Mutating a minibinder against glucose-6-phosphate isomerase

The target was glucose-6-phosphate isomerase from Atribacterota.

Target sequence, possibly one domain of the protein: MKEILKKRNLLEAEAETGNNTFSDILSKVDSNVVRDTLMLLRENESESGRIKVGYTTIYPQCFTRGHIHAPLEEVYFITSGKGIMEIEGEKFEAEAGDVVYIPFAKFHRTENPYHLPLSYVWITVKKEG

Starting minibinder sequence: MSLLEFMKAILLQQAKDSKTSDLELKLRKKYIQRYAPDYSDEEYEKIVKQGKEEGEEERRKKN

Backbone model:
Amino acid sequence: MKEILKKRNLLEAEAETGNNTFSDILSKVDSNVVRDTLMLLRENESESGRIKVGYTTIYPQCFTRGHIHAPLEEVYFITSGKGIMEIEGEKFEAEAGDVVYIPFAKFHRTENPYHLPLSYVWITVKKEG
Amino acid sequence: MSLLEFMKAILLQQAKDSKTSDLELKLRKKYIQRYAPDYSDEEYEKIVKQGKEEGEEERRKKN
């Protein structure tokens, strides 16, 4: 039975654990691969089971390692700050108000070389079978 | 500088920025309190008030 979500407030969302969250990493790690992620909509909370939604913050001087999400496409909407996006080796700046589209099976990485936190909502959509 | 002081410095700097929403600031509080559960709402409100006042003063001086 699916637990279909109607609404979740960002401040009440559960943090993603074991995946380089700011709180988990800063106690143990001397690296700049740090982010915080809150889960807004889990796949089993949608009718299709194909949509996941989260909210991520990349702290100043931090970055993601980069990876490929197959069979997923992804959209970011930047809500605060600015950062550098890298998609398949192409780098560009993104800031609050921007949408960033990440096609299926593309390497992507986000970094924040600036002095304010970079935050964005992200949506992943599974490829239809 | 301790990790908590670093996190509070980020909160202060973000509160100075006029484009940062109150929701985003509360998110910083949520993460600070997850790391340091005894960090109070009063301490949070004090830093946010300070940051907003300092940011407004800095913007006023640029006019």
């Amino acid at each position: 039975m699916k637990e279909i979500l109607k609404k979740r407030n960002l401040l009440e969302a559960e943090a993603e654990t074991g995946n380089n969250t700011f709180s988990d990493i800063l106690s143990k790690v001397d690296s700049n691969v740090v982010r915080d992620t809150l889960m807004l909509l889990r796949e089993n909370e949608s009718e299709s089971g194909r949509i996941k939604v989260g909210y991520t913050t990349i702290y100043p001087q931090c970055f993601t390692r980069g990876h490929i999400h197959a069979p997923l496409e992804e959209v970011y909407f930047i809500t605060s700050g600015k950062g550098i996006m890298e998609i398949e080796g192409e780098k560009f700046e993104a800031e609050a108000g921007d949408v960033v589209y990440i096609p299926f099976a593309k390497f992507h990485r986000t970094e924040n070389p600036y002095h304010l936190p970079l935050s964005y909502v992200w949506i992943t959509v599974k490829k239809e079978g | 500088m301790s990790l908590l002081e670093f996190m509070k410095a980020i909160l202060l700097q973000q509160a100075k920025d006029s484009k940062t929403s109150d929701l985003e600031l509360k998110l910083r509080k949520k993460y600070i309190q997850r790391y340091a559960p005894d960090y109070s709402d009063e301490e949070y409100e004090k830093i946010v008030k300070q940051g907003k006042e300092e940011g407004e003063e800095e913007r006023r001086k640029k006019n």

All structures and changes in binding described here were computed, and none was measured.

The first variant carried D17->N/L27->F/K30->A. In the starting binder, loop residue D17 lay against target L116. On helix 2, L27 touched target L10 and Y55, while K30 rested on target L11 and L38 and hydrogen-bonded to the backbone of L11 and A13. With these mutations installed, the binder was predicted to be far inferior, and the start remained the parent sequence. No reliable pose emerged, but alanine cannot make lysine's side-chain hydrogen bonds, which may have contributed.

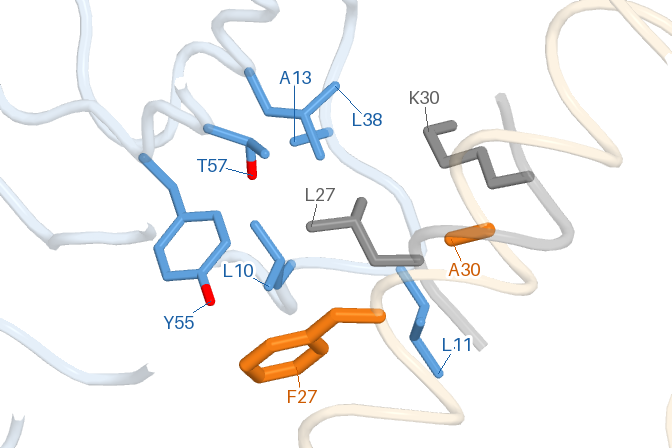
L27->F/K30->A near target L10, L11, A13, L38 and Y55, with old side chains gray, new ones orange and target residues blue. Only one of the repeated predictions is pictured each time, with dashes for its possible hydrogen bonds; only those that persist from model to model count as bonds in the text.

Next came L3->F/Q13->Y/K30->Y. On helix 1, L3 touched target L26 and Q13 grazed target H115 and L116, while K30 held the target backbone. This variant was predicted to bind far less tightly than the parent sequence. F3 met target F22 and Y13 met target L116. Y30 kept lysine's packing and its bond to target A13 but lost the bond to L11, one possible cost among the three changes.

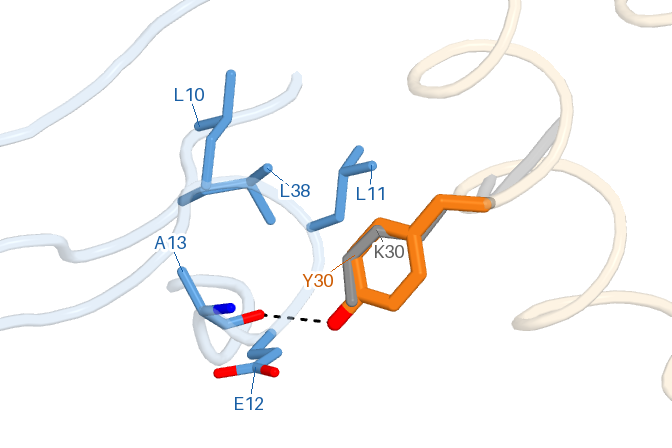
K30->Y beside target L11, A13 and L38.

L3->V/Q13->T put smaller, branched side chains at the positions facing target L26 and L116. With this pair, the modelled binder appeared to bind less tightly. Yet V3 reached target F22, S23 and L26, T13 touched target L116, and binder R28 gained a hydrogen bond to target Y59. These contacts did not explain the decline.

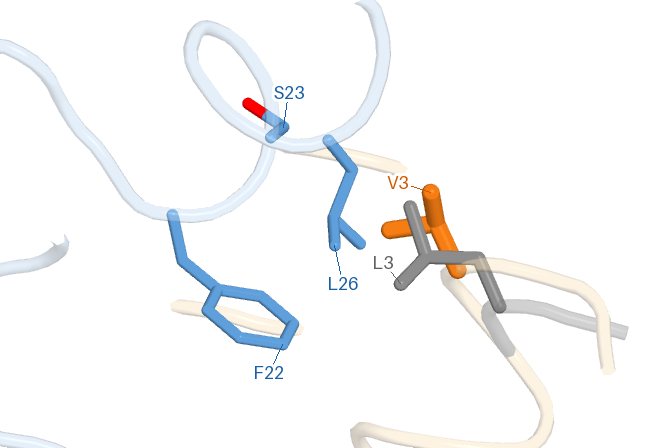
L3->V beside target F22, S23 and L26.

I10->L/Q14->R changed two helix 1 residues that both leaned on P117, in a target loop. The result was computed to be a far inferior binder. It could not be placed with confidence, so the effects of altered shape and added charge remained unclear.

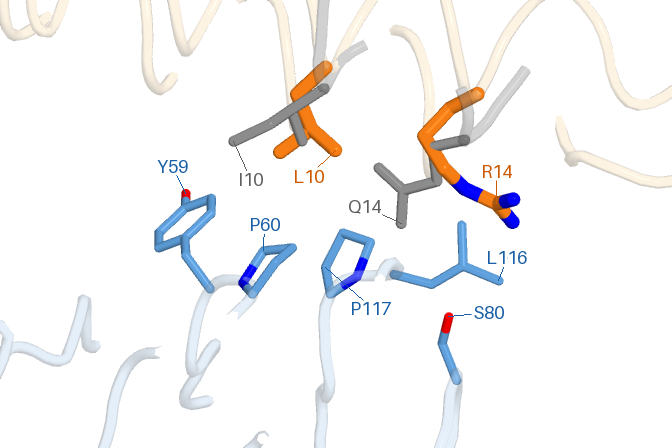
I10->L/Q14->R near target P60, L116 and P117.

L23->M/E24->R altered helix 2, where L23 touched target L10 and L11, and E24 lay against target S80 while hydrogen-bonding to Y55 and S119. The variant's predicted binding was far weaker than that of the parent sequence. Its pose was uncertain, but a longer, positive side chain plausibly fitted poorly among hydroxyls that had partnered a carboxylate.

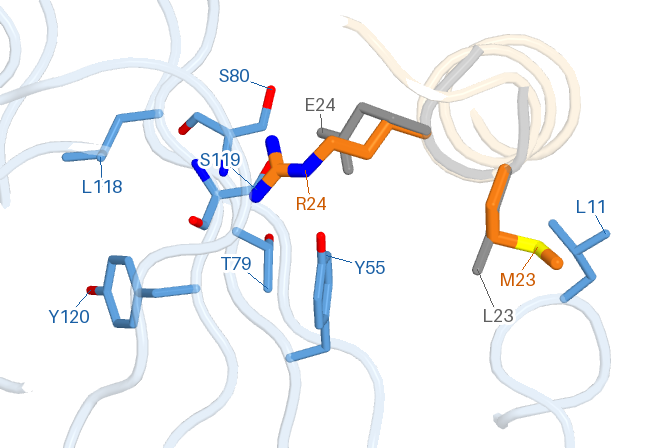
L23->M/E24->R, laid onto the earlier design's pose, near target L11, Y55, S80 and S119.

In L27->W/R34->L, also on helix 2, the old leucine contacted target L10 and Y55, and the arginine only brushed target A15 and T17. With these mutations, the binder appeared in the model to bind far less tightly. No dependable pose was found. Both variants with an aromatic residue at position 27 fared badly, suggesting limited room, though neither isolated that change.

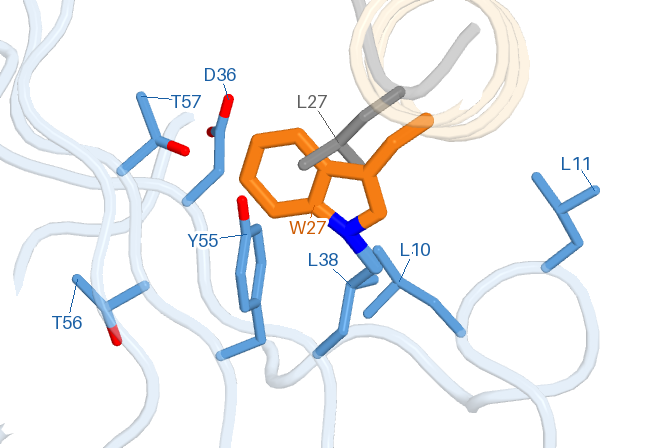
L27->W among target L10, L11, L38 and Y55.

F6->I/Q13->M/E24->L replaced a helix 1 ring resting on target F22, the glutamine near target L116, and the glutamate bonded to target Y55 and S119. With all three installed, the binder was expected to be far inferior. The complex was too uncertain to interpret, although leucine's inability to replace the glutamate's hydrogen bonds offered a possible reason.

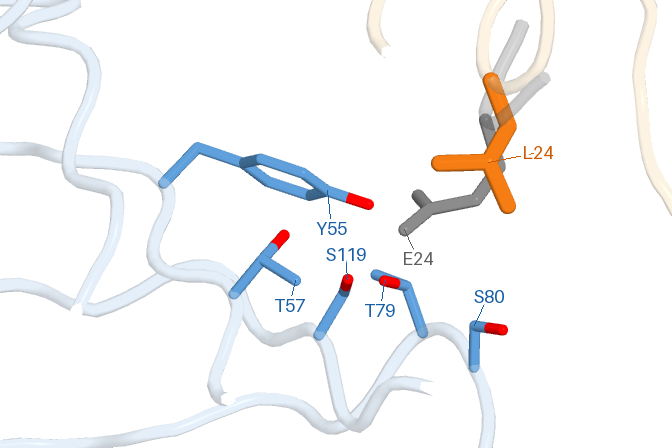
E24->L near target Y55, S80 and S119.

I10->T/Q14->M/R28->W spanned both helices. I10 and Q14 had touched target P117, and R28 had packed against target T57 and hydrogen-bonded to it. This variant was predicted to bind more tightly and became the parent sequence. The pose shifted, with W28 lying against target Y59 and P117, T10 touching target P60 and P117, and M14 staying on that P117. Binder M7 moved from target F22 to Y59, and E24 traded its bond to target Y55 for one to S80. A broad indole suits tyrosine and proline rings and may have helped, but the three mutations shared the credit.

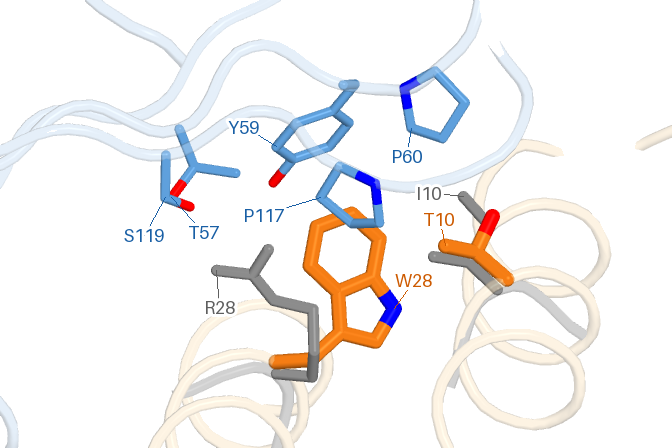
I10->T/R28->W near target T57, Y59, P60 and P117.

F6->Y/Y35->R followed. In the new parent sequence, F6 sat on target Y59 and P60, and Y35 of helix 2 touched target F22 and L26. With this pair, the modelled binder appeared to bind more tightly, and both mutations were carried forward. Y6 kept the ring contacts and added a hydrogen bond to the backbone of target P60, while binder R35 formed a salt bridge with target D36. Either new polar contact, or both, could have accounted for the gain.

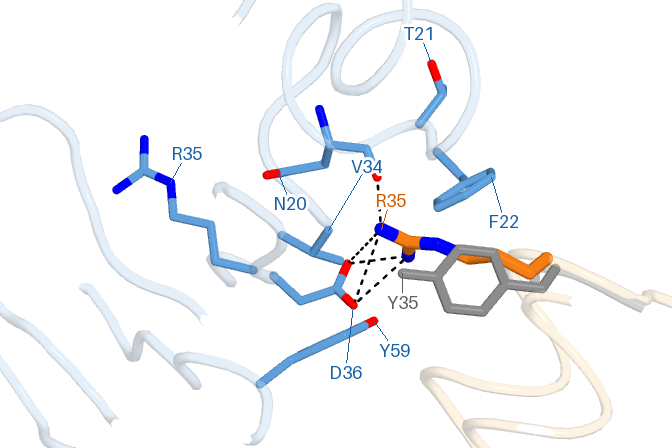
Binder Y35->R near target N20, F22 and D36.

T10->Y/E24->K/R35->Y changed the threonine on target P60 and P117, the glutamate bonded to target S80, and the arginine paired with target D36. With these installed, the binder was predicted to be far inferior. K24 had no stable partner, and Y35 returned to target F22 and L26 without the salt bridge. Y10 touched only target P117, while Y6 switched its backbone bond from target P60 to H115. Lost polar pairings and extra bulk at position 10 may all have mattered.

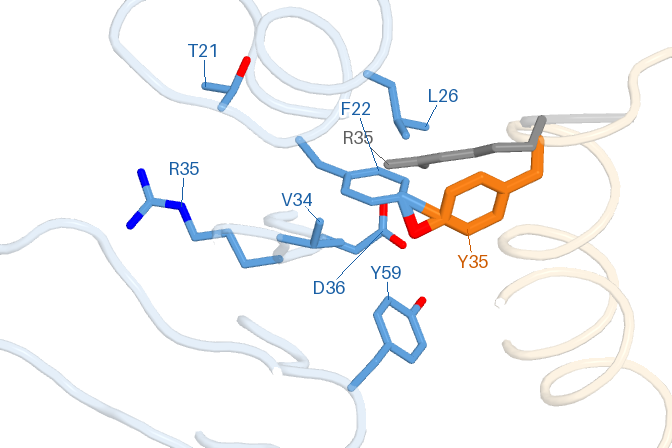
Binder R35->Y near target F22, L26 and D36.

In M1->Q/Y31->H/D38->S, loop residues M1 and D38 had no lasting target contact, whereas Y31 on helix 2 covered target D36, L38 and T57 and hydrogen-bonded to T57. The variant was computed to bind less tightly than the parent sequence. H31 still touched target D36 and L38 and gained a bond to D36, but lost T57. Since Q1 and S38 stayed out of contact, the smaller ring was the likeliest cause.

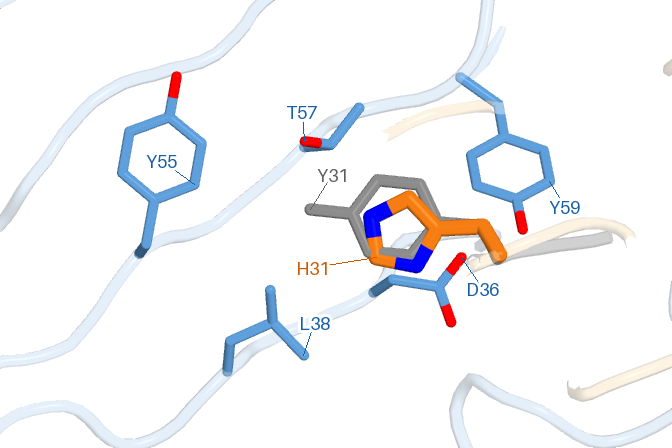
Y31->H beside target D36, L38 and T57.

E24->K/W28->L replaced the glutamate bonded to target S80 and the tryptophan that now spanned target T57, Y59 and P117. With both changes, predicted binding appeared far weaker. There was no trustworthy pose, leaving charge reversal and loss of the broad ring as plausible but unseparated causes.

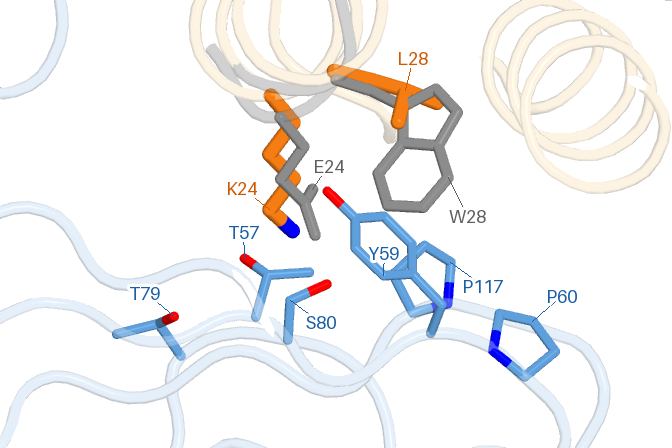
E24->K/W28->L near target T57, Y59, S80 and P117.

E24->A/R35->M put neutral residues in place of the charged partners of target S80 and D36. So mutated, the binder was modelled as far inferior. A24 scarcely reached the serine, and M35 made no consistent contact. Packing elsewhere was both gained and lost, apparently without making up for the missing hydrogen bond and salt bridge.

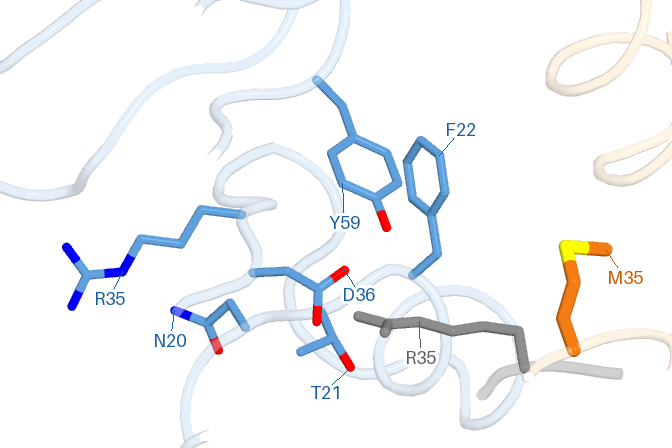
Binder R35->M near target F22 and D36.

D17->E/W28->Q changed the loop aspartate on target L116 and the tryptophan on target T57, Y59 and P117. This variant was predicted to bind far less tightly than the parent sequence. E17 preserved its contact, but Q28 only skimmed target Y59, pointing to lost ring packing as the probable cause.

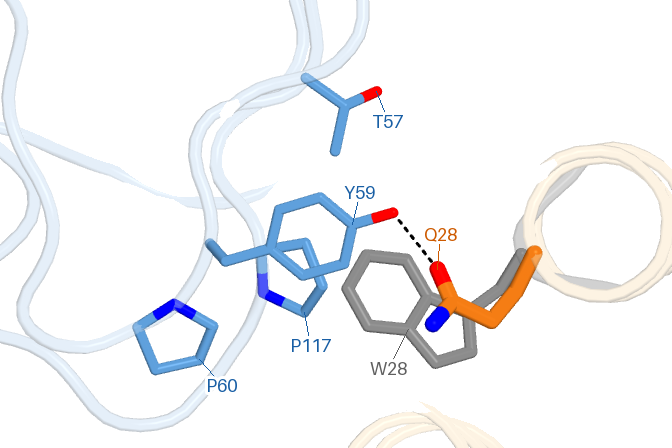
W28->Q beside target T57, Y59 and P117.

K26->L/W28->F replaced a helix 2 lysine lying on target L11, along with the same tryptophan. With these mutations, the modelled binder appeared to bind less tightly. Binder L26 still touched target L11. F28 retained target Y59 and P117 but not T57, and Y6 lost its packing against target P60. The decline was milder than in the variants with L28 or Q28, suggesting that a smaller aromatic ring partly substituted for the indole.

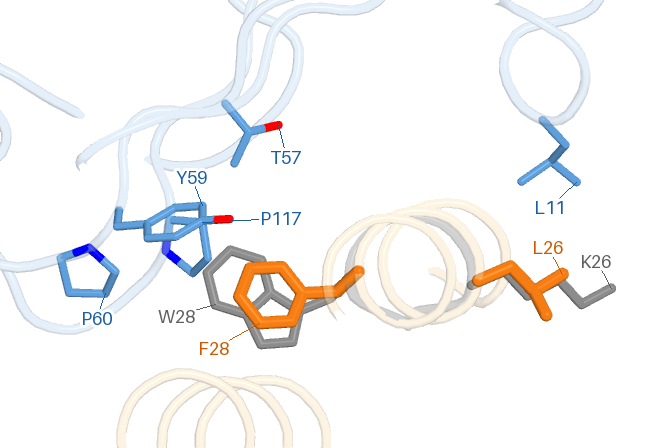
K26->L/W28->F near target L11, T57, Y59 and P117.

K26->Y/Y31->Q exchanged the lysine on target L11 and the tyrosine over target D36, L38 and T57. With the pair installed, the binder was predicted to be far inferior. Y26 found no steady partner and Q31 hardly reached target L38. Binder K30 also lost its contacts with target A13 and L38, and R34 lost a salt bridge to target D36, so the original residues may have helped seat their neighbours.

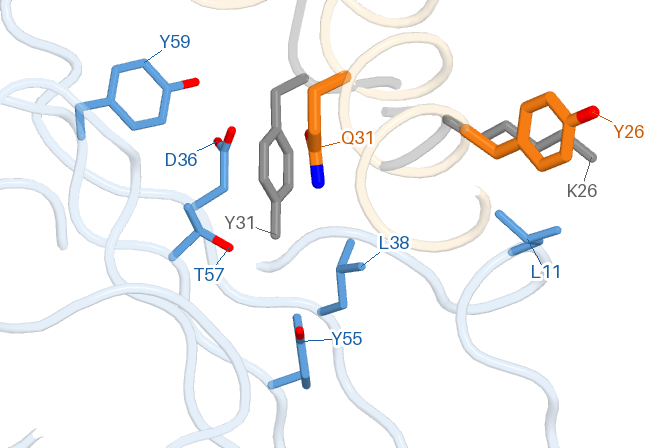
K26->Y/Y31->Q near target L11, D36, L38 and T57.

The best design overall carried F6->Y/I10->T/Q14->M/R28->W/Y35->R. Its interface was modelled with confidence, and its predicted binding was far better than that of the start.

Final sequence: MSLLEYMKATLLQMAKDSKTSDLELKLWKKYIQRRAPDYSDEEYEKIVKQGKEEGEEERRKKN

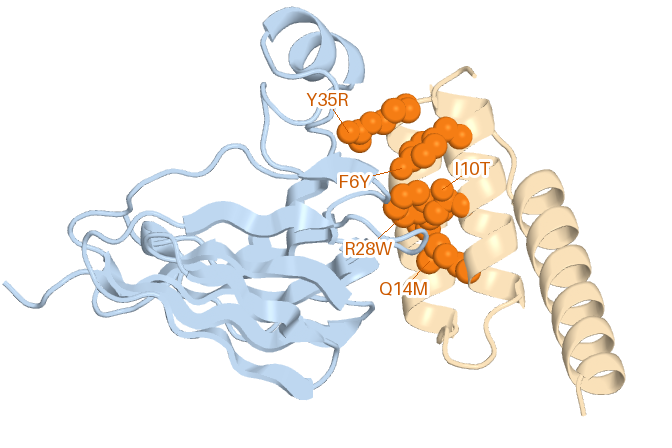
The whole final complex, with the target pale blue, the binder pale orange and side chains that differ from the start as orange spheres.

Against this target, the predictions favored covering the rings of Y59, P60 and P117. The binder did so with a large aromatic at position 28, a tyrosine at 6 that also bonded to the target backbone, and support from M7, T10 and M14. They also favored glutamate at 24 for target S80, arginines at 34 and 35 for target D36, lysine at 30 for the target backbone at L11 and A13, and tyrosine at 31 to reach target T57. Leucines at 23 and 27 supplied nonpolar packing around target L11.

The predictions disfavored variants that shrank W28 or Y31, removed or reversed the charge of E24, replaced K30 or the binder's R35, or put an aromatic ring at 27. Because every variant combined mutations, these preferences remained inferences about the individual positions.